# Nanobody variants against a bacterial DUF4248 domain-containing protein

The target was a DUF4248 domain-containing protein from bacteria.

Target sequence: MENSLNQNKVWGWGELALMYFPNISQKSATMQLLKWIRVSDELVGQLEKSGWHPGKKYLTPRQKDYIVGHLGEP

Starting nanobody, numbered sequentially along the chain: EVQLVESGGGLVQPGGSLRLSCAASGGTISGALMGWFRQAPGKEREFVAAILTSTGNTAYADSVKGRFTISADNSKNTAYLQMNSLKPEDTAVYYCAKASPGTPIDWGQGTLVTVSS

Predicted starting complex, target first:
Amino acid sequence: MENSLNQNKVWGWGELALMYFPNISQKSATMQLLKWIRVSDELVGQLEKSGWHPGKKYLTPRQKDYIVGHLGEP
Amino acid sequence: EVQLVESGGGLVQPGGSLRLSCAASGGTISGALMGWFRQAPGKEREFVAAILTSTGNTAYADSVKGRFTISADNSKNTAYLQMNSLKPEDTAVYYCAKASPGTPIDWGQGTLVTVSS
């Protein structure tokens, strides 16, 4: 079983979303993860300053770490 | 280990109101991101509302804005969803979720809301 918290892996945005919200479509999972993220102004700010915005397909390891650090392990 | 128990669901006429509760045990909701999701029969689970209990910041699905209000009472370790102006399309099982740094997301077992005349 792959370690879901591999720190140096480049993560697909949809891949991470499906880990948080399994058993639904990737489109639904990404929409839900984005709404969850948007509740935290701090997390939104960290992602934006690091160059992530809605529509990006991939997360840098740092961006993934910001998300997991605020929301917990999927 | 955190456990979440939803309550307050039931049968209600269109235009009516219900208040859902999500009581947490085994951990605090203080500082957590608390949320409500729903799943209608034969459909995918969808986001409804969330609150960050440390700041009071909230977010809502477009379909419920202006009708639903999420809140939290840290002293009672409970999150709430006030649902007003209910419509038949709000019929679903409603689930509470708790996200905290360093732990997996916790999910409740769900409470059924049926909006029908």

All structures and binding outcomes here were predicted by computation rather than measured.

## CDR2 and CDR3 beside the target's helices

Evaluated Leu52→Phe in CDR2. This binder was predicted to bind more weakly than the starting design, which remained the running best. Leu52 had packed against target Val39 and Ser40, whereas the variant could not be placed reliably on the target. A rigid ring may have been too bulky here.

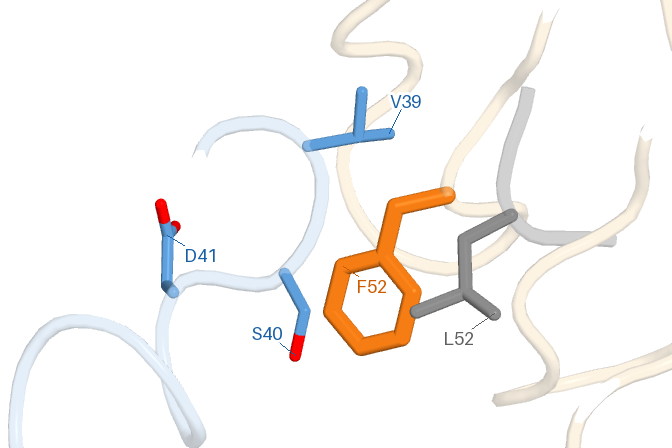
Leu52→Phe beside target Val39, Ser40 and Asp41, with the old side chain gray, the new one orange and target residues blue. Here and below, any dashes link polar atoms that lie close in one sampled model; the text follows the consensus of the predictions, so the two can differ.

The predicted binding verdict for Ala99→Ile in CDR3 was a decline. The alanine methyl had rested against target Trp36 and Leu71, and isoleucine gave no dependable model of the complex. That hydrophobic space probably had little room for a branched side chain.

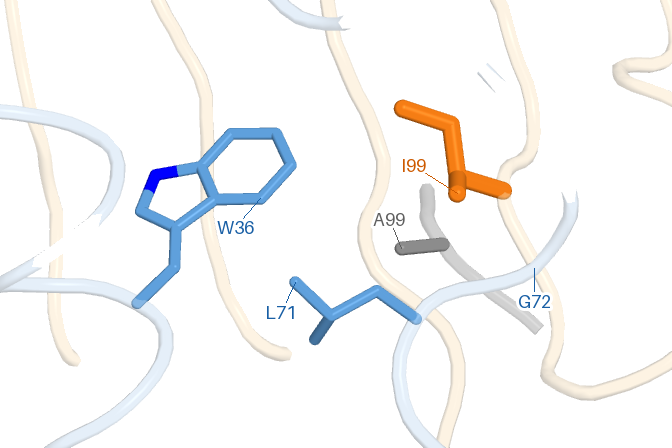
Ala99→Ile with target Trp36, Leu71 and Gly72.

Together, Ser100→Val and Thr103→Ala left the binder's predicted grip about as tight, and neither was kept. Both serine and valine at CDR3 position 100 only grazed target Leu71 and Gly72. Position 103 retained its hydrogen bond to target Glu73, a backbone-to-backbone link that needs no particular side chain.

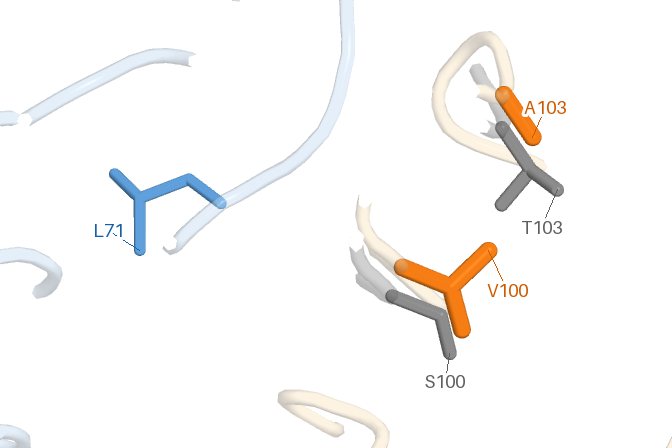
Ser100→Val and Thr103→Ala with target Leu71.

In the modelled complex, Ser100→Gly was roughly affinity-neutral. Glycine formed backbone hydrogen bonds with target Leu71 and Gly72, and binder Ile105 gained packing on target Trp36. Added flexibility may have offset these contacts. Serine stayed.

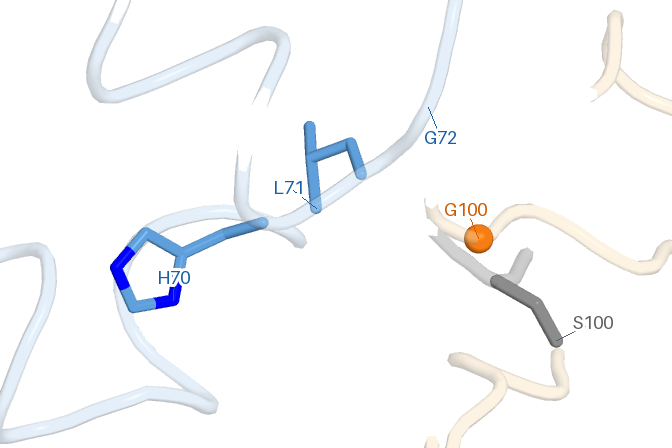
Ser100→Gly with target His70, Leu71 and Gly72.

## CDR1 and neighbouring loops around target Trp36

Once Leu33→Tyr and Pro101→Ser were made, the predicted interaction was strengthened, and this variant became the running best. In CDR1, Leu33 had covered target Trp36 and Val39. Tyrosine also reached target Ser40, His70 and Leu71, and hydrogen-bonded to His70.

In CDR3, Pro101 had made only glancing contact. Serine, which has the backbone NH that proline lacks, hydrogen-bonded to the backbones of target Gly69 and His70. Binder Ala97 also came to rest on target Trp36. Either mutation, or both, could have supplied the gain.

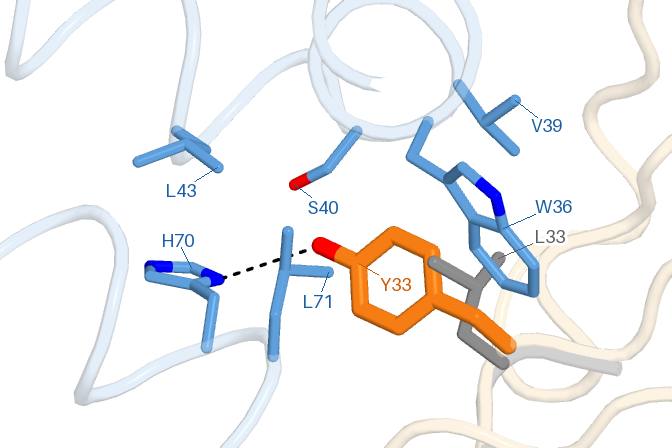
Leu33→Tyr with target Trp36, Val39, Ser40, Leu43, His70 and Leu71.

The variant with Tyr33→Ile and Ile51→Leu was compared with the running best, and its predicted binding was about equivalent. Ile33 packed only on target Trp36 and Val39, while CDR2 position 51 skimmed Val39 before and after. Binder Leu52 gained packing on that valine, but backbone hydrogen bonds from binder Tyr60 to target Lys35 and from binder Ser100 to target Gly72 disappeared. Tyrosine's wider reach seemed dispensable in this combination, which was not kept.

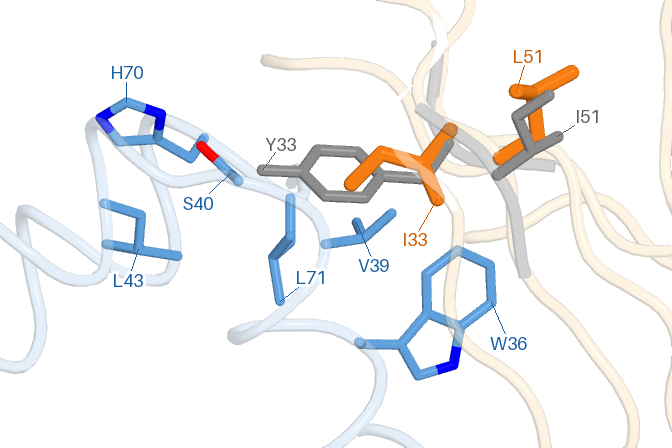
Tyr33→Ile and Ile51→Leu with target Trp36, Val39, Ser40, Leu43, His70 and Leu71.

Evaluated Thr103→Ser in CDR3. This binder was predicted to bind about as strongly as the running best. Thr103 now only brushed target Leu71, Gly72 and Glu73, and serine restored the backbone hydrogen bond to Glu73. That brought no clear benefit, so threonine remained.

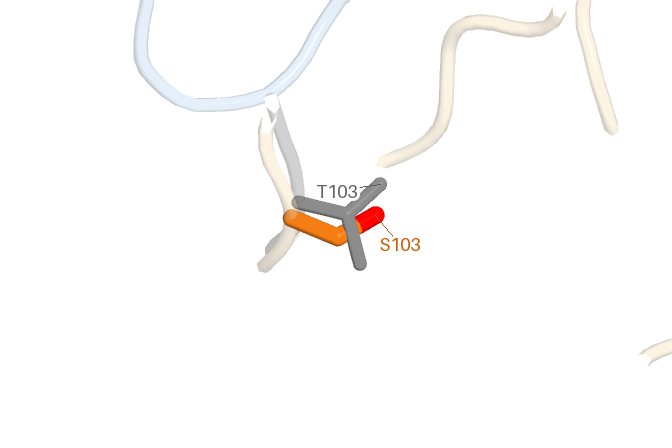
Thr103→Ser, with no target residue near enough to be drawn.

For Gly35→Asp in CDR1, the predicted verdict was far worse binding. Gly35 had lain in light contact with target Trp36, and aspartate left the complex without a trustworthy arrangement. A carboxylate beside the indole would probably be both crowded and poorly solvated.

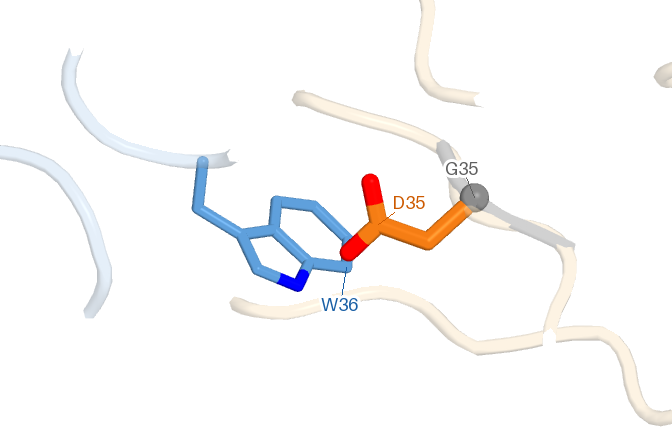
Gly35→Asp laid onto the earlier design's pose, with target Trp36.

Combining Tyr33→Arg and Ala99→Pro left the binder holding the target far less tightly in the prediction. Both original residues had packed on target Trp36 and Leu71, and no convincing placement emerged without them. Arginine brought charge to a largely hydrophobic patch and proline constrained the CDR3 backbone, but their effects could not be separated.

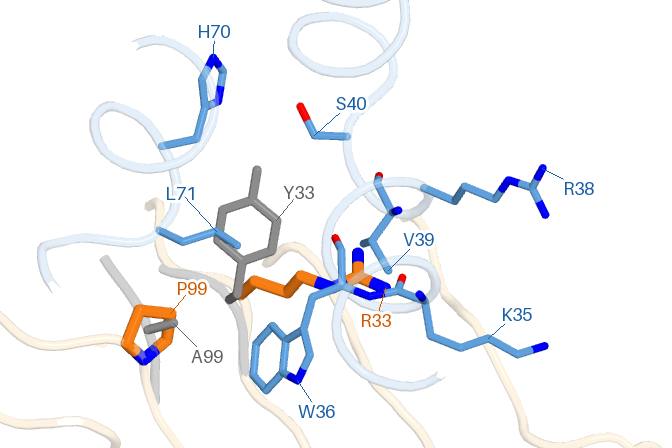
Tyr33→Arg and Ala99→Pro laid onto the earlier design's pose, with target Lys35, Trp36, Arg38, Val39, Ser40, His70 and Leu71.

Ser30→Asp in CDR1 was computed to be about affinity-neutral and was not carried forward. Neither residue made a lasting contact with the target, which presumably explained why the charge was tolerated.

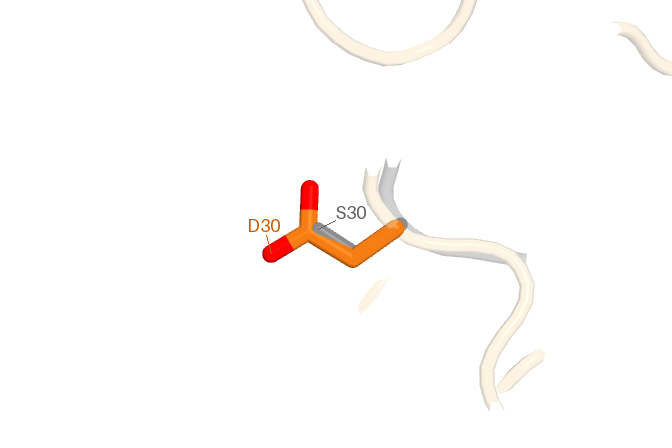
Ser30→Asp, with no target residue within drawing range.

Once Tyr33→Trp and Pro104→Ala were made, the predicted interaction was severely undermined. Tryptophan kept tyrosine's packing partners, added target Ile37 and Leu43, and hydrogen-bonded to the target His70 backbone. CDR3 position 104 stayed at the fringe of target Glu73.

Elsewhere, binder Phe47 gained a backbone hydrogen bond to target Gln32, and binder Ile105 packed on target Trp36. However, binder Asn57 lost its hydrogen bond to target Asp41, and binder Ala97 and Trp107 came off target Trp36 and Phe21, respectively. The larger ring may have shifted the binder, or losing proline may have loosened CDR3.

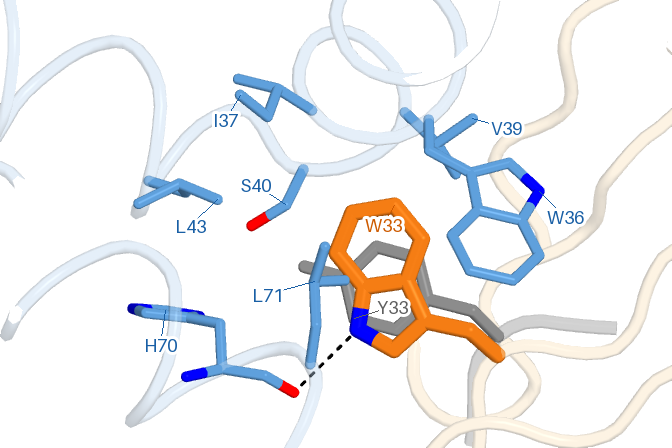
Tyr33→Trp with target Trp36, Ile37, Val39, Ser40, Leu43, His70 and Leu71.

Set against the running best, Tyr33→Ser was predicted to bind worse. Serine touched and hydrogen-bonded to target Trp36 but reached none of tyrosine's other partners. Binder Tyr60 lost its backbone bond to target Lys35, and new contacts from binder Phe47, Leu52 and Ser100 did not compensate. Serine was probably too small to cover this patch.

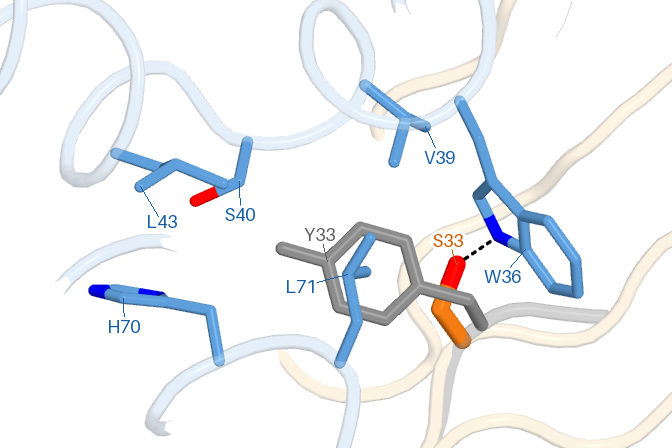
Tyr33→Ser with target Trp36, Val39, Ser40, Leu43, His70 and Leu71.

## CDR3 near target Tyr20 and Glu73

Evaluated Ile105→Thr in CDR3. This binder was predicted to bind more strongly and became the running best. Isoleucine had packed on target Tyr20 and Phe21, whereas threonine lay only lightly against target Tyr20 and Glu73. Reduced contact did not explain the gain, though a smaller, more polar residue may have let the loop settle better.

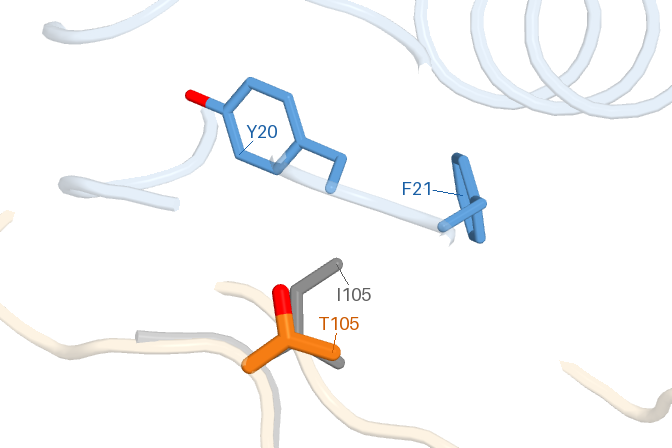
Ile105→Thr with target Tyr20 and Phe21.

The predicted verdict for the neighbouring Pro104→His was improved binding, and it too was carried forward. Histidine packed against target Glu73, which proline had scarcely reached. Binder Thr103 regained its backbone bond with Glu73, and framework Arg45 hydrogen-bonded to the backbone of target Pro22. A polar ring plausibly suited the acidic neighbour, and replacing proline may have let the backbone adjust.

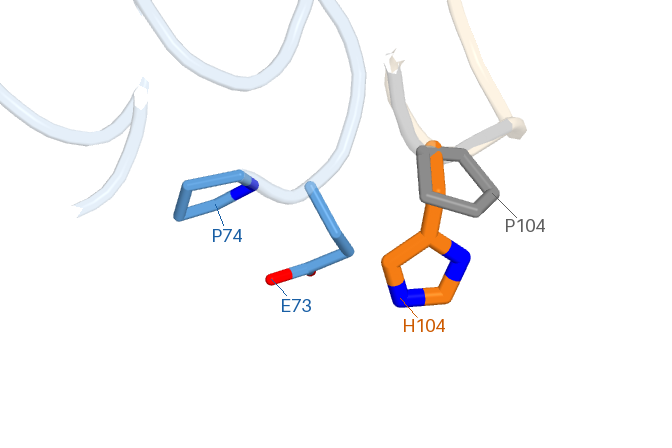
Pro104→His with target Glu73 and Pro74.

## Contacts across the three CDRs

Together, Tyr33→Arg and Ser101→Pro left predicted binding about as tight, and the running best stood. Tyr33, by then hydrogen-bonded to target Ser40, gave way to an arginine that packed on target Trp36, Val39 and Leu71 and bonded to the Trp36 backbone. Pro101 traded serine's hydrogen bonds for packing on target His70.

Arginine's long aliphatic stem apparently could stand in for a ring. This cast suspicion on Ala99→Pro in the earlier arginine variant, although the backgrounds differed.

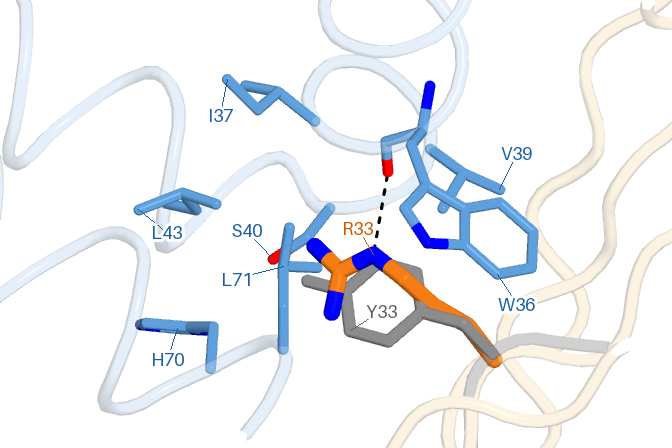
Tyr33→Arg with target Trp36, Ile37, Val39, Ser40, Leu43, His70 and Leu71.

In the modelled complex, the reversion Thr105→Ile was affinity-reducing, so threonine stayed. Isoleucine again packed on target Tyr20 and Phe21, but hydrogen bonds from binder Arg45 to target Pro22 and from binder Asn57 to target Asp41 were lost. The extra local packing seemed to compromise the fit elsewhere.

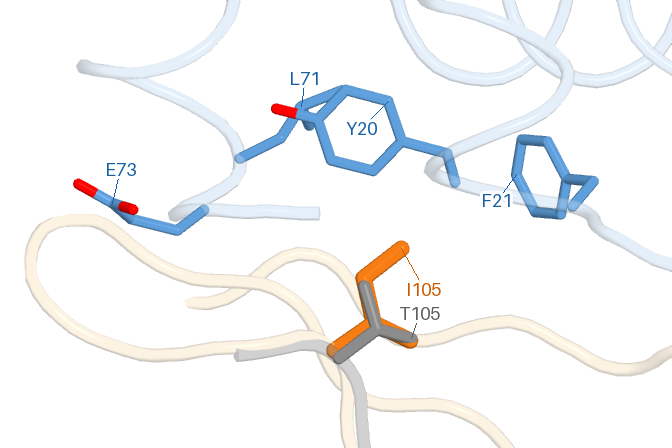
Thr105→Ile with target Tyr20, Phe21, Leu71 and Glu73.

Once Leu52→Ile was made in CDR2, the predicted interaction was weakened, and leucine was retained. Isoleucine still packed on target Val39 and Ser40, yet the same Arg45 and Asn57 hydrogen bonds vanished. Since phenylalanine had also done worse, this site probably selected for leucine's shape as well as its hydrophobicity.

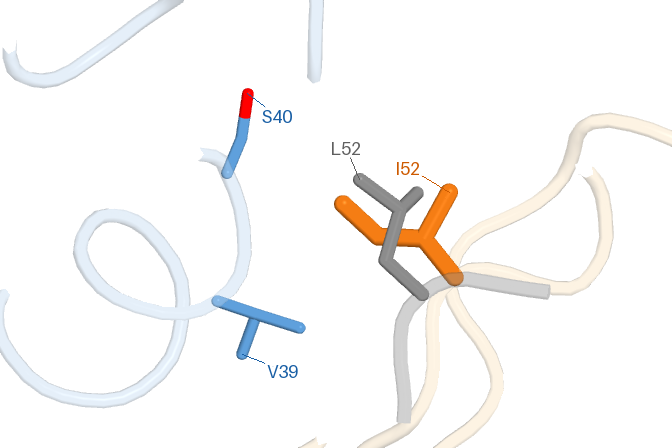
Leu52→Ile with target Val39 and Ser40.

## The whole interface

The best design overall carried Leu33→Tyr, Pro101→Ser, Pro104→His and Ile105→Thr. It was predicted to bind far better than the starting nanobody, with a confidently modelled interface.

Final sequence: EVQLVESGGGLVQPGGSLRLSCAASGGTISGAYMGWFRQAPGKEREFVAAILTSTGNTAYADSVKGRFTISADNSKNTAYLQMNSLKPEDTAVYYCAKASSGTHTDWGQGTLVTVSS

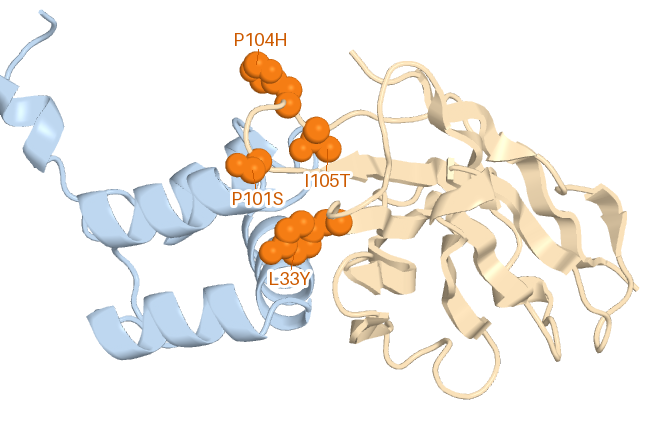
The final complex, with the target pale blue, the binder pale orange and side chains that differ from the start as orange spheres.

The predictions favored covering target Trp36 and Val39 with a substantial side chain at binder position 33. Tyrosine was retained, while isoleucine and arginine held level in paired mutations. Around it, they favored small residues at Gly35 and Ala99, and leucine at 52, with binder Asn57 hydrogen-bonding to target Val39 and Asp41.

Along target Gly69 to Glu73, the favored CDR3 bonded largely through its backbone at Ser100, Ser101 and Thr103, with positions 100 and 103 tolerating other small side chains. Histidine was preferred at 104 and threonine at 105. The framework was never varied but also carried the interface: binder Phe37, Phe47 and Trp107 packed across target Phe21, Gln32, Lys35 and Trp36, while binder Glu44, Arg45 and Tyr60 supplied hydrogen bonds.

The predictions disfavored aspartate at binder position 35, isoleucine at 99 or 105, phenylalanine or isoleucine at 52, and serine at 33. Tryptophan at 33 and proline at 99 remained suspect, having appeared only in pairs. Extra local contact was no guarantee of better predicted binding, especially when the interface loosened elsewhere.